User: I have an antibody Fv, heavy and light variable domains, modelled on the divalent-cation tolerance protein CutA from an unclassified Acidobacteriota bacterium.
Target sequence: MMDKLIVFVTCEPKEQAEQIAQTVVTEKLAACVNVLPGVRSCYVWERQLTWSDEVLLLIKTTRGRFAQLENRIKGLHSYSLPEIAGVTIDEAYEKYIDWIDASVGG
Starting heavy and light chains: VH: EVQLVQSGAEVKKPGASVKVSCKASGYDFIFTFMYWVRQAPGQGLEWIGEIRVIDDETNFNEKFKSRATLTVDTSTSTAYLELSSLRSEDTAVYYCARRDKGDYWGQGTLVTVSS VL: DIQMTQSPSSLSASVGDRVTITCKASQNIVVNIAWFQQKPGKAPKGLIRSAYILESGVPSRFSGSGSGTDFTLTISSLQPEDFATYYCQQRYDPLGTFGQGTKVEIK

Here is the predicted structure of the unmutated complex.
Amino acid sequence: MMDKLIVFVTCEPKEQAEQIAQTVVTEKLAACVNVLPGVRSCYVWERQLTWSDEVLLLIKTTRGRFAQLENRIKGLHSYSLPEIAGVTIDEAYEKYIDWIDASVGG
Amino acid sequence: EVQLVQSGAEVKKPGASVKVSCKASGYDFIFTFMYWVRQAPGQGLEWIGEIRVIDDETNFNEKFKSRATLTVDTSTSTAYLELSSLRSEDTAVYYCARRDKGDYWGQGTLVTVSS
Amino acid sequence: DIQMTQSPSSLSASVGDRVTITCKASQNIVVNIAWFQQKPGKAPKGLIRSAYILESGVPSRFSGSGSGTDFTLTISSLQPEDFATYYCQQRYDPLGTFGQGTKVEIK
Repeated sequence: MMDKLIVFVTCEPKEQAEQIAQTVVTEKLAACVNVLPGVRSCYVWERQLTWSDEVLLLIKTTRGRFAQLENRIKGLHSYSLPEIAGVTIDEAYEKYIDWIDASVGG
Repeated sequence: EVQLVQSGAEVKKPGASVKVSCKASGYDFIFTFMYWVRQAPGQGLEWIGEIRVIDDETNFNEKFKSRATLTVDTSTSTAYLELSSLRSEDTAVYYCARRDKGDYWGQGTLVTVSS
Repeated sequence: DIQMTQSPSSLSASVGDRVTITCKASQNIVVNIAWFQQKPGKAPKGLIRSAYILESGVPSRFSGSGSGTDFTLTISSLQPEDFATYYCQQRYDPLGTFGQGTKVEIK
């Protein structure tokens, strides 16, 4: 299943995550989005070790939709460099994969 | 400590151009948006436009789109607003501001347009 | 363009008063609003992002609420240093429209 992706996106607050989720599903850029609250992110910001509260999106889509999905998220996201990273689904229930294709195909 | 330091006041004649600089320090310049706002004497805040520093993508208030240019120089951590075809109504304090996990503003640059 | 309408345009209040400023967006902007404080002759200072997230270093007497079209900035107990003009700004898309401002005067 090298053409199916789980795409990771982090954002704040949950209302932005829900807006992104609804938009990408409604526009058929994704089959499904899981919205996971309670994410603690650690990174260097303003030359200091920083913790922030974020929300994680797990977006199920196809490689063919990724570029359009990425552009749409960039336009909605408050960060200038949002985390948008996809991983390939290597093994999956075949009917679930068929459902992803049908959801974004048409 | 985040700082945005702008270039000094300018006096210009109608029809000229002005270029205001905004030097950033205290954070990673490329991971932000820089936006520009002006304030005419005694008036409120008017958004001019913004630039996404990492890829130079710009968006403008339609009022300024034909006359304003936003650029960045990542090697000096400096943003620029250039406004052309100046008119007397362009007299204002011009501010740069960073957004992305907190807003910080420069001190402002007075641009006076007079004959 | 998304229009942002603030009310009131000005108000007078005493130290210790609860002050409420509202901002109405011409369309649903979810929580994509920021609030700023500006003292005379100074640059604006960020107070709140995403309708309710307090900026670093901002006193806890400041709070924000709302979603959709109707938003509120509240100062729970007004202090002498809170004499200023307050602005809301929408951030729903790349355009950053400001409200017209609310001047808070200390009696």
How does this design sit on the target?

Reply: Residues are numbered sequentially along each chain. The heavy chain covers target strand residues Tyr43 and Trp45 and the loop from Ser78 to Leu81. Heavy Phe31 and Phe33 pack there, heavy Asp100 hydrogen-bonds to target Ser80, heavy Lys101 hydrogen-bonds to target Tyr43, heavy Arg52 reaches the backbone of target Lys74, and heavy Arg98 forms a salt bridge with target Glu46. The light chain sits on target residues 12 to 19: light Arg49 pairs with target Glu12, while light Val31 and Tyr52 pack on target Pro13 and Glu15. All of this is computed, not measured: the structures are models, and every verdict on binding comes from how a structure prediction model rated the interface.

User: Take a triple mutant: heavy phenylalanine 33 to methionine in CDR-H1, heavy isoleucine 54 to leucine in CDR-H2, and light valine 31 to arginine in CDR-L1. How does it do?

Reply: It is much less likely to bind, by the model, so the parent stays. In the parent, heavy Phe33 packs on target Tyr79 and Ser80, heavy Ile54 on target Leu81, and light Val31 on target Pro13 and Glu15. The model settles on no reliable placement for the mutant, so its new contacts can't be read. One possible factor is size and charge: arginine is far bulkier than the valine it replaces. The three swaps can't be separated.

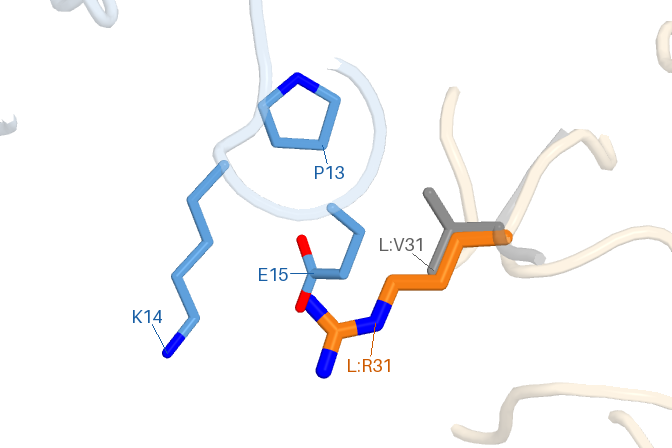
Light valine 31 to arginine, old side chain gray and new one orange, laid onto the earlier pose beside target Pro13, Lys14 and Glu15 in blue. In every panel, a dashed line is a polar contact in that particular model; the description keeps to bonds found in a majority of the models.

User: And from the same parent, heavy phenylalanine 31 to isoleucine in CDR-H1 with heavy lysine 101 to arginine in CDR-H3?

Reply: Predicted binding is improved, and this mutant becomes the parent. Heavy Ile31 keeps what Phe31 had: packing on target Trp45 and Leu81, and a backbone hydrogen bond to target Ser80. Heavy Arg101 still packs on target Trp45 and Tyr79 but gives up lysine's hydrogen bond to target Tyr43. The contact list shows a loss and no gain, so it doesn't explain the improvement, nor say which swap matters.

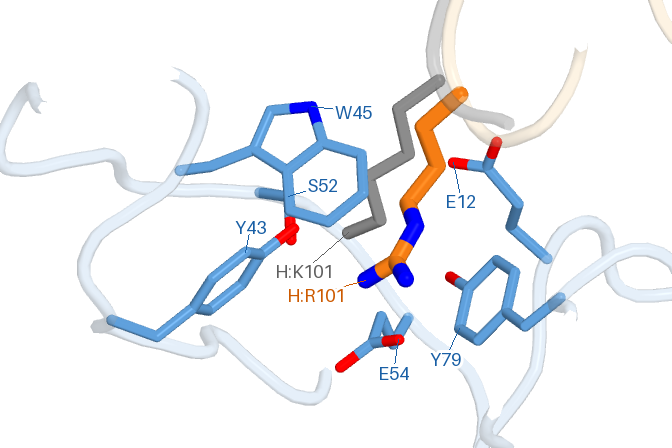
Heavy lysine 101 to arginine, with target Glu12, Tyr43, Trp45, Ser52, Glu54 and Tyr79.

User: Next, heavy isoleucine 30 to threonine in CDR-H1, light isoleucine 29 to phenylalanine in CDR-L1, and light alanine 51 to leucine in CDR-L2?

Reply: This is a better predicted binder than the parent, and it takes over that role. Heavy residue 30 makes little contact before or after. Light Phe29 gains a backbone hydrogen bond to target Gln19, and light Leu51 now packs on target Glu15, which Ala51 did not reach. Nearby, light Tyr92 picks up target Leu76 and heavy Asp100 picks up target Trp45, while light Val30 lets go of target Glu15 and Gln19. The larger nonpolar light-chain residues may fill space better, though the gain belongs to the group.

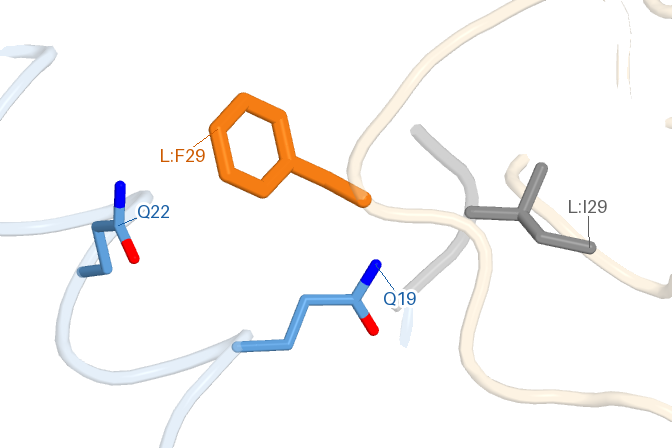
Light isoleucine 29 to phenylalanine, the old binder laid onto the new pose, with target Gln19 and Gln22.

User: What about heavy arginine 52 to lysine in CDR-H2, heavy aspartate 100 to tyrosine in CDR-H3, and light tyrosine 52 to leucine in CDR-L2?

Reply: A large predicted loss; the parent is kept. There, heavy Arg52 hydrogen-bonds to the backbone of target Lys74 and Ser80, heavy Asp100 hydrogen-bonds to target Ser80, and light Tyr52 packs on target Pro13 and Glu15 with a hydrogen bond to Glu15. The mutant's pose is too uncertain to read. Leucine cannot make a side-chain hydrogen bond, and tyrosine is much larger than aspartate and uncharged; either could contribute.

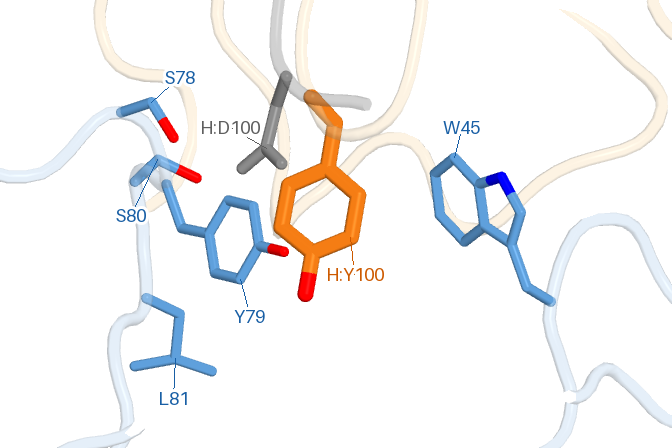
Heavy aspartate 100 to tyrosine, with target Trp45, Ser78, Tyr79, Ser80 and Leu81.

User: Suppose heavy arginine 52 becomes proline, and light phenylalanine 29 becomes arginine?

Reply: That mutant is predicted to impair binding severely, and the parent holds. Heavy Pro52 makes no steady contact with the target, so the hydrogen bonds to the backbone of target Lys74 and Ser80 are gone. Light Arg29 keeps the backbone hydrogen bond to target Gln19. Elsewhere, light Tyr52 loses target Glu15. The likeliest reason is that proline has no polar side chain to replace arginine's, but the light-chain swap may share the blame.

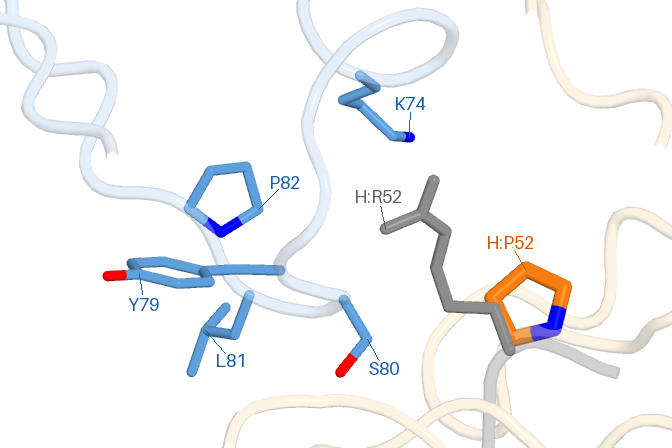
Heavy arginine 52 to proline, with target Lys74, Tyr79, Ser80, Leu81 and Pro82.

User: Now heavy aspartate 55 to tryptophan in CDR-H2, with light serine 50 to tyrosine and light tyrosine 52 to tryptophan, both in CDR-L2?

Reply: By the model it is far less likely to bind, and the parent remains. In the parent, heavy Asp55 forms a salt bridge with target Lys74, light Ser50 packs on target Pro13, and light Tyr52 holds target Pro13 and Glu15. No trustworthy pose emerges for the mutant. All three swaps bring in larger side chains, and tryptophan 55 also drops a negative charge that faced a lysine, so crowding and lost charge are both plausible.

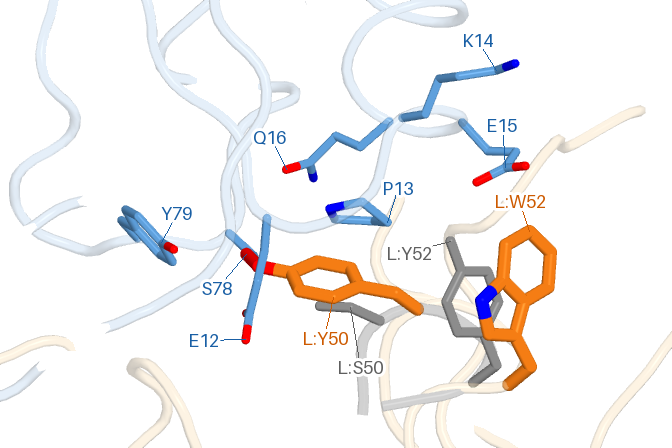
Light serine 50 to tyrosine and light tyrosine 52 to tryptophan, with target Glu12, Pro13, Lys14, Glu15, Gln16, Ser78 and Tyr79.

User: Try heavy arginine 52 to asparagine, plus heavy arginine 99 to valine in CDR-H3.

Reply: Predicted binding is strongly reduced, so the parent is unchanged. Heavy Asn52 still hydrogen-bonds to the backbone of target Ser80 but no longer reaches target Lys74. Heavy Glu57 does form a new salt bridge with that lysine, yet heavy Ile31 loses its backbone hydrogen bond to target Ser80. Heavy Arg99 had only a marginal contact with target Ser78. Asparagine is shorter than arginine, which fits the lost reach.

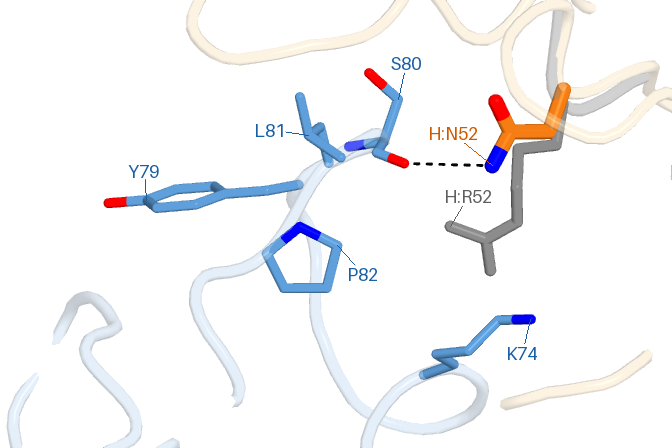
Heavy arginine 52 to asparagine, with target Lys74, Tyr79, Ser80, Leu81 and Pro82.

User: And heavy arginine 52 to glycine, with light isoleucine 53 to valine in CDR-L2?

Reply: Again a large predicted loss, and the parent stays. Glycine has no side chain to offer, and heavy Gly52 loses every contact with target Lys74 and Ser80. Light Val53 is only slightly smaller than isoleucine, but it no longer packs on target Glu12 and Pro13. Heavy Ile31 gains target Leu81 while losing its backbone hydrogen bond to target Ser80. The missing arginine side chain is a reasonable suspect, though not an isolated one.

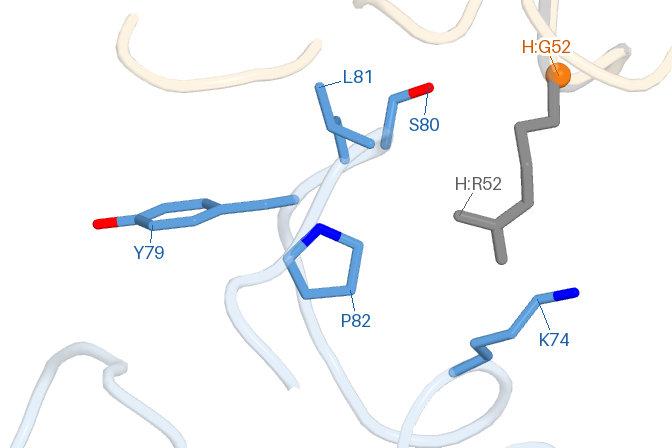
Heavy arginine 52 to glycine, with target Lys74, Tyr79, Ser80, Leu81 and Pro82.

User: How about heavy threonine 32 to methionine in CDR-H1 and heavy aspartate 100 to asparagine?

Reply: It is a much poorer predicted binder, and it isn't carried forward. The parent's heavy Thr32 packs on target Trp45 and makes a backbone hydrogen bond to target Ser80, beside heavy Asp100 and its own bonds to Ser80. The mutant's placement is unresolved. Asparagine is close to aspartate in size but uncharged, so the lost charge may matter; so may the bulkier methionine.

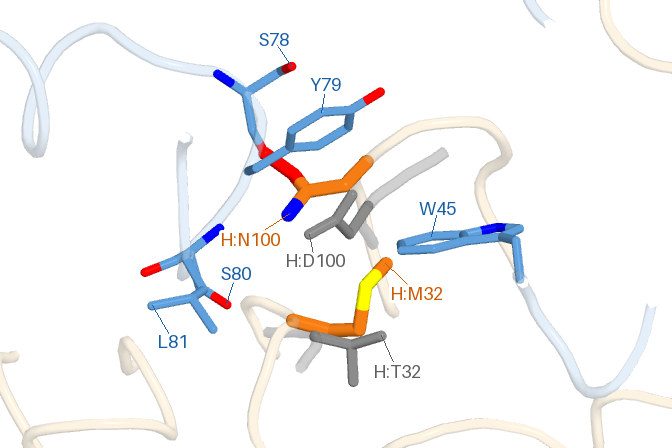
Heavy threonine 32 to methionine and heavy aspartate 100 to asparagine, with target Trp45, Ser78, Tyr79, Ser80 and Leu81.

User: Heavy aspartate 100 to glycine, together with light phenylalanine 29 to isoleucine?

Reply: The model predicts a steep loss, leaving the parent in place. Heavy Asp100 packs on target Trp45 and Tyr79 and hydrogen-bonds to target Ser80; glycine has no side chain to do either. Light Phe29 had supplied a backbone hydrogen bond to target Gln19. The new pose is not dependable, so what survives is unknown, and the pair can't be split.

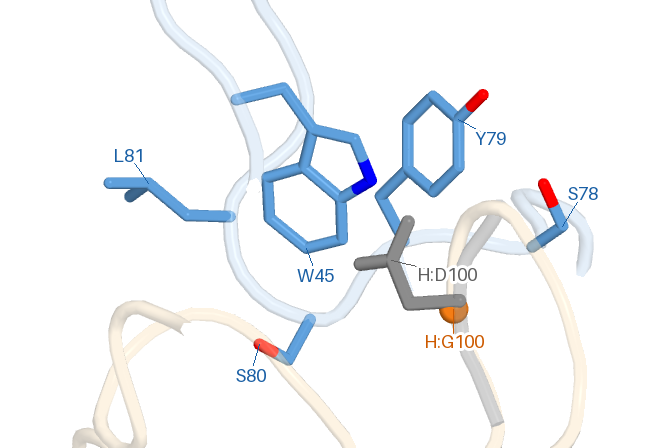
Heavy aspartate 100 to glycine, with target Trp45, Ser78, Tyr79, Ser80 and Leu81.

User: Then heavy threonine 58 to isoleucine in CDR-H2 and light proline 94 to arginine in CDR-L3?

Reply: This mutant is predicted to improve binding, and it becomes the parent. Light Arg94 packs on target Gly75, where Pro94 had no steady contact; arginine's longer side chain may simply reach further. Heavy residue 58 touches nothing on the target either way. Heavy Ile31 regains target Leu81, while heavy Arg52 drops its hydrogen bond to target Ser80 but keeps the one to Lys74. The new light-chain contact is suggestive, not proof of which swap helps.

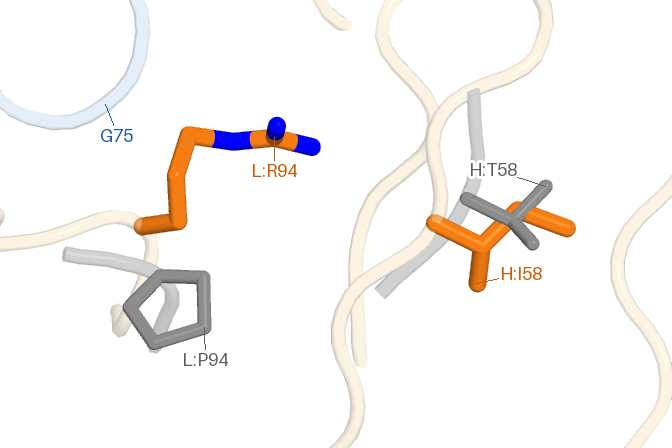
Light proline 94 to arginine and heavy threonine 58 to isoleucine, with target Gly75.

User: From here, light valine 31 to alanine, and light aspartate 93 to asparagine in CDR-L3?

Reply: Predicted binding is essentially unchanged, so the parent is retained. Light Ala31 packs on target Glu15 and Gln19 just as Val31 did. Light Asn93 replaces a salt bridge to target Arg72 with a hydrogen bond. Both new residues are close in size to the old ones, which may be why the interface tolerates them.

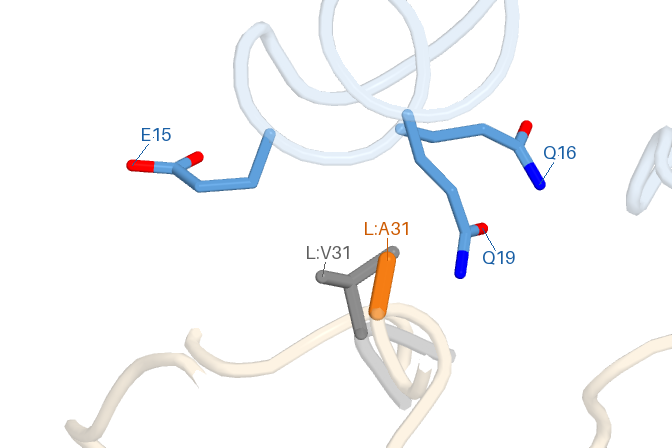
Light valine 31 to alanine, with target Glu15, Gln16 and Gln19.

User: What if light arginine 49, a framework residue, becomes lysine, and light arginine 94 becomes leucine?

Reply: A predicted loss, plain rather than large, and the parent stands. Light Lys49 keeps the salt bridge with target Glu12, light Leu94 still packs on target Gly75, and light Ile53 even adds target Pro13. These contacts don't account for the drop.

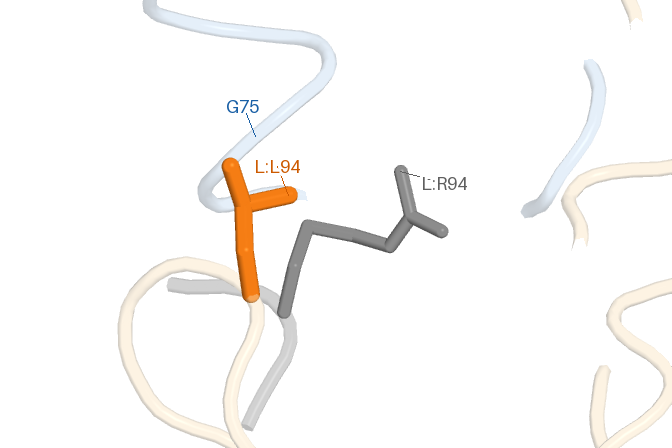
Light arginine 94 to leucine, with target Gly75.

User: Heavy aspartate 55 to proline and light leucine 51 to proline?

Reply: The model rates it less likely to bind, so the parent carries on. Light Pro51 loses the packing on target Glu15 that Leu51 provided, and light Val31 lets go of Glu15 too. Heavy Asp55 now has only a faint contact with target Lys74, and proline has none. Proline is smaller than leucine and more rigid, which could explain the light-chain losses.

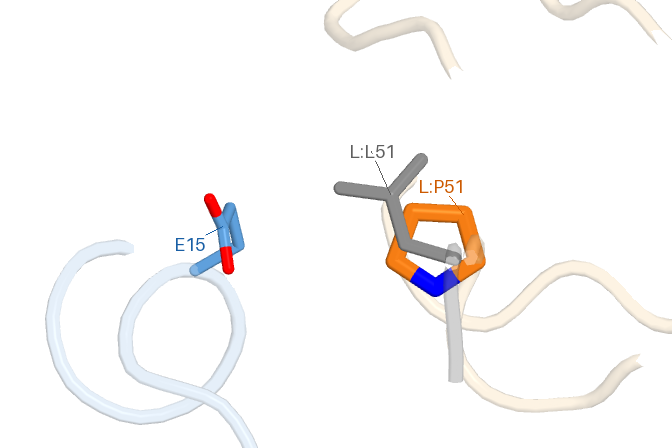
Light leucine 51 to proline, with target Glu15.

User: Heavy aspartate 100 to isoleucine, light serine 50 to histidine, and light tyrosine 52 to isoleucine?

Reply: Predicted binding falls sharply, and the parent survives. Isoleucine cannot make the side-chain hydrogen bonds that heavy Asp100 gives target Ser80 or that light Tyr52 gives target Glu15. Light Ser50 had packed on target Pro13. With no firm pose for the mutant, that lost polarity is only a likely contributor.

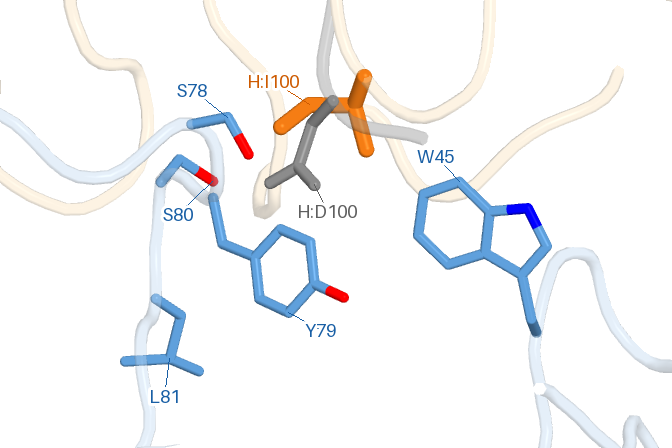
Heavy aspartate 100 to isoleucine, with target Trp45, Ser78, Tyr79, Ser80 and Leu81.

User: And heavy aspartate 55 to proline, light leucine 51 to proline, and light isoleucine 53 to arginine?

Reply: It is a poorer predicted binder than the parent, which is kept. Light Arg53 gains a salt bridge with target Glu12, as opposite charges would suggest. Against that, light Pro51 loses target Glu15, and light Tyr52 loses both its packing on target Pro13 and its hydrogen bond to Glu15. The added charge pair evidently doesn't offset the rest in the model's view.

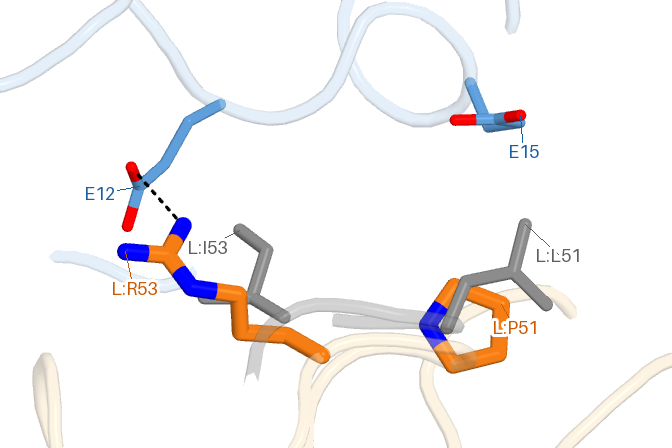
Light leucine 51 to proline and light isoleucine 53 to arginine, with target Glu12 and Glu15.

User: So which design comes out on top, and how does it differ from the start?

Reply: The best is the parent that gained heavy Ile58 and light Arg94. It also carries heavy Thr30, Ile31 and Arg101, and light Phe29 and Leu51. By the model it is far more likely to bind than the starting design, with a confidently predicted interface.
Final heavy and light chains: VH: EVQLVQSGAEVKKPGASVKVSCKASGYDFTITFMYWVRQAPGQGLEWIGEIRVIDDEINFNEKFKSRATLTVDTSTSTAYLELSSLRSEDTAVYYCARRDRGDYWGQGTLVTVSS VL: DIQMTQSPSSLSASVGDRVTITCKASQNFVVNIAWFQQKPGKAPKGLIRSLYILESGVPSRFSGSGSGTDFTLTISSLQPEDFATYYCQQRYDRLGTFGQGTKVEIK

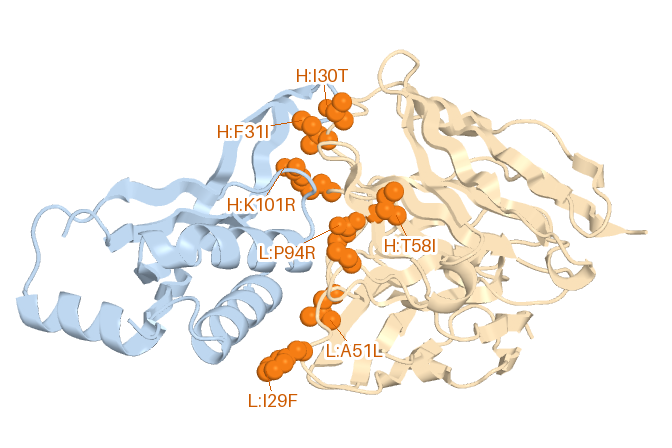
The whole final complex, target pale blue and binder pale orange, with side chains that differ from the start as orange spheres.

User: What does this target want from a binder?

Reply: The predictions favor two anchors on the heavy chain. Position 52 wants arginine, reaching the backbone of target Lys74: lysine, asparagine, proline and glycine all appear in mutants with large predicted losses. Position 100 wants aspartate against target Ser80: tyrosine, asparagine, glycine and isoleucine fare just as badly. None of these swaps was tried alone, so the pattern is strong but not proof. Around them, isoleucine at 31 and arginine at 101 suit the surface of target Trp45, Tyr79 and Leu81, having arrived together in an improved mutant.

On the light chain, the predictions favor tyrosine at 52, which both packs and hydrogen-bonds at target Pro13 and Glu15; leucine, tryptophan and isoleucine occur only in heavily losing groups. Phenylalanine at 29, leucine at 51 and arginine at 94 each came in with a gain, always in company. Position 31 accepts a small nonpolar residue, valine or alanine, and 93 seems to accept aspartate or asparagine facing target Arg72. Basic residues suit the acidic spots: light Arg49 at target Glu12, and heavy Arg98 at Glu46, though Arg98 was never varied.

What to avoid, with the same caution about grouped swaps: bulky replacements at light 50, proline at light 51 alongside proline at heavy 55, and trusting a new salt bridge to make up for lost packing.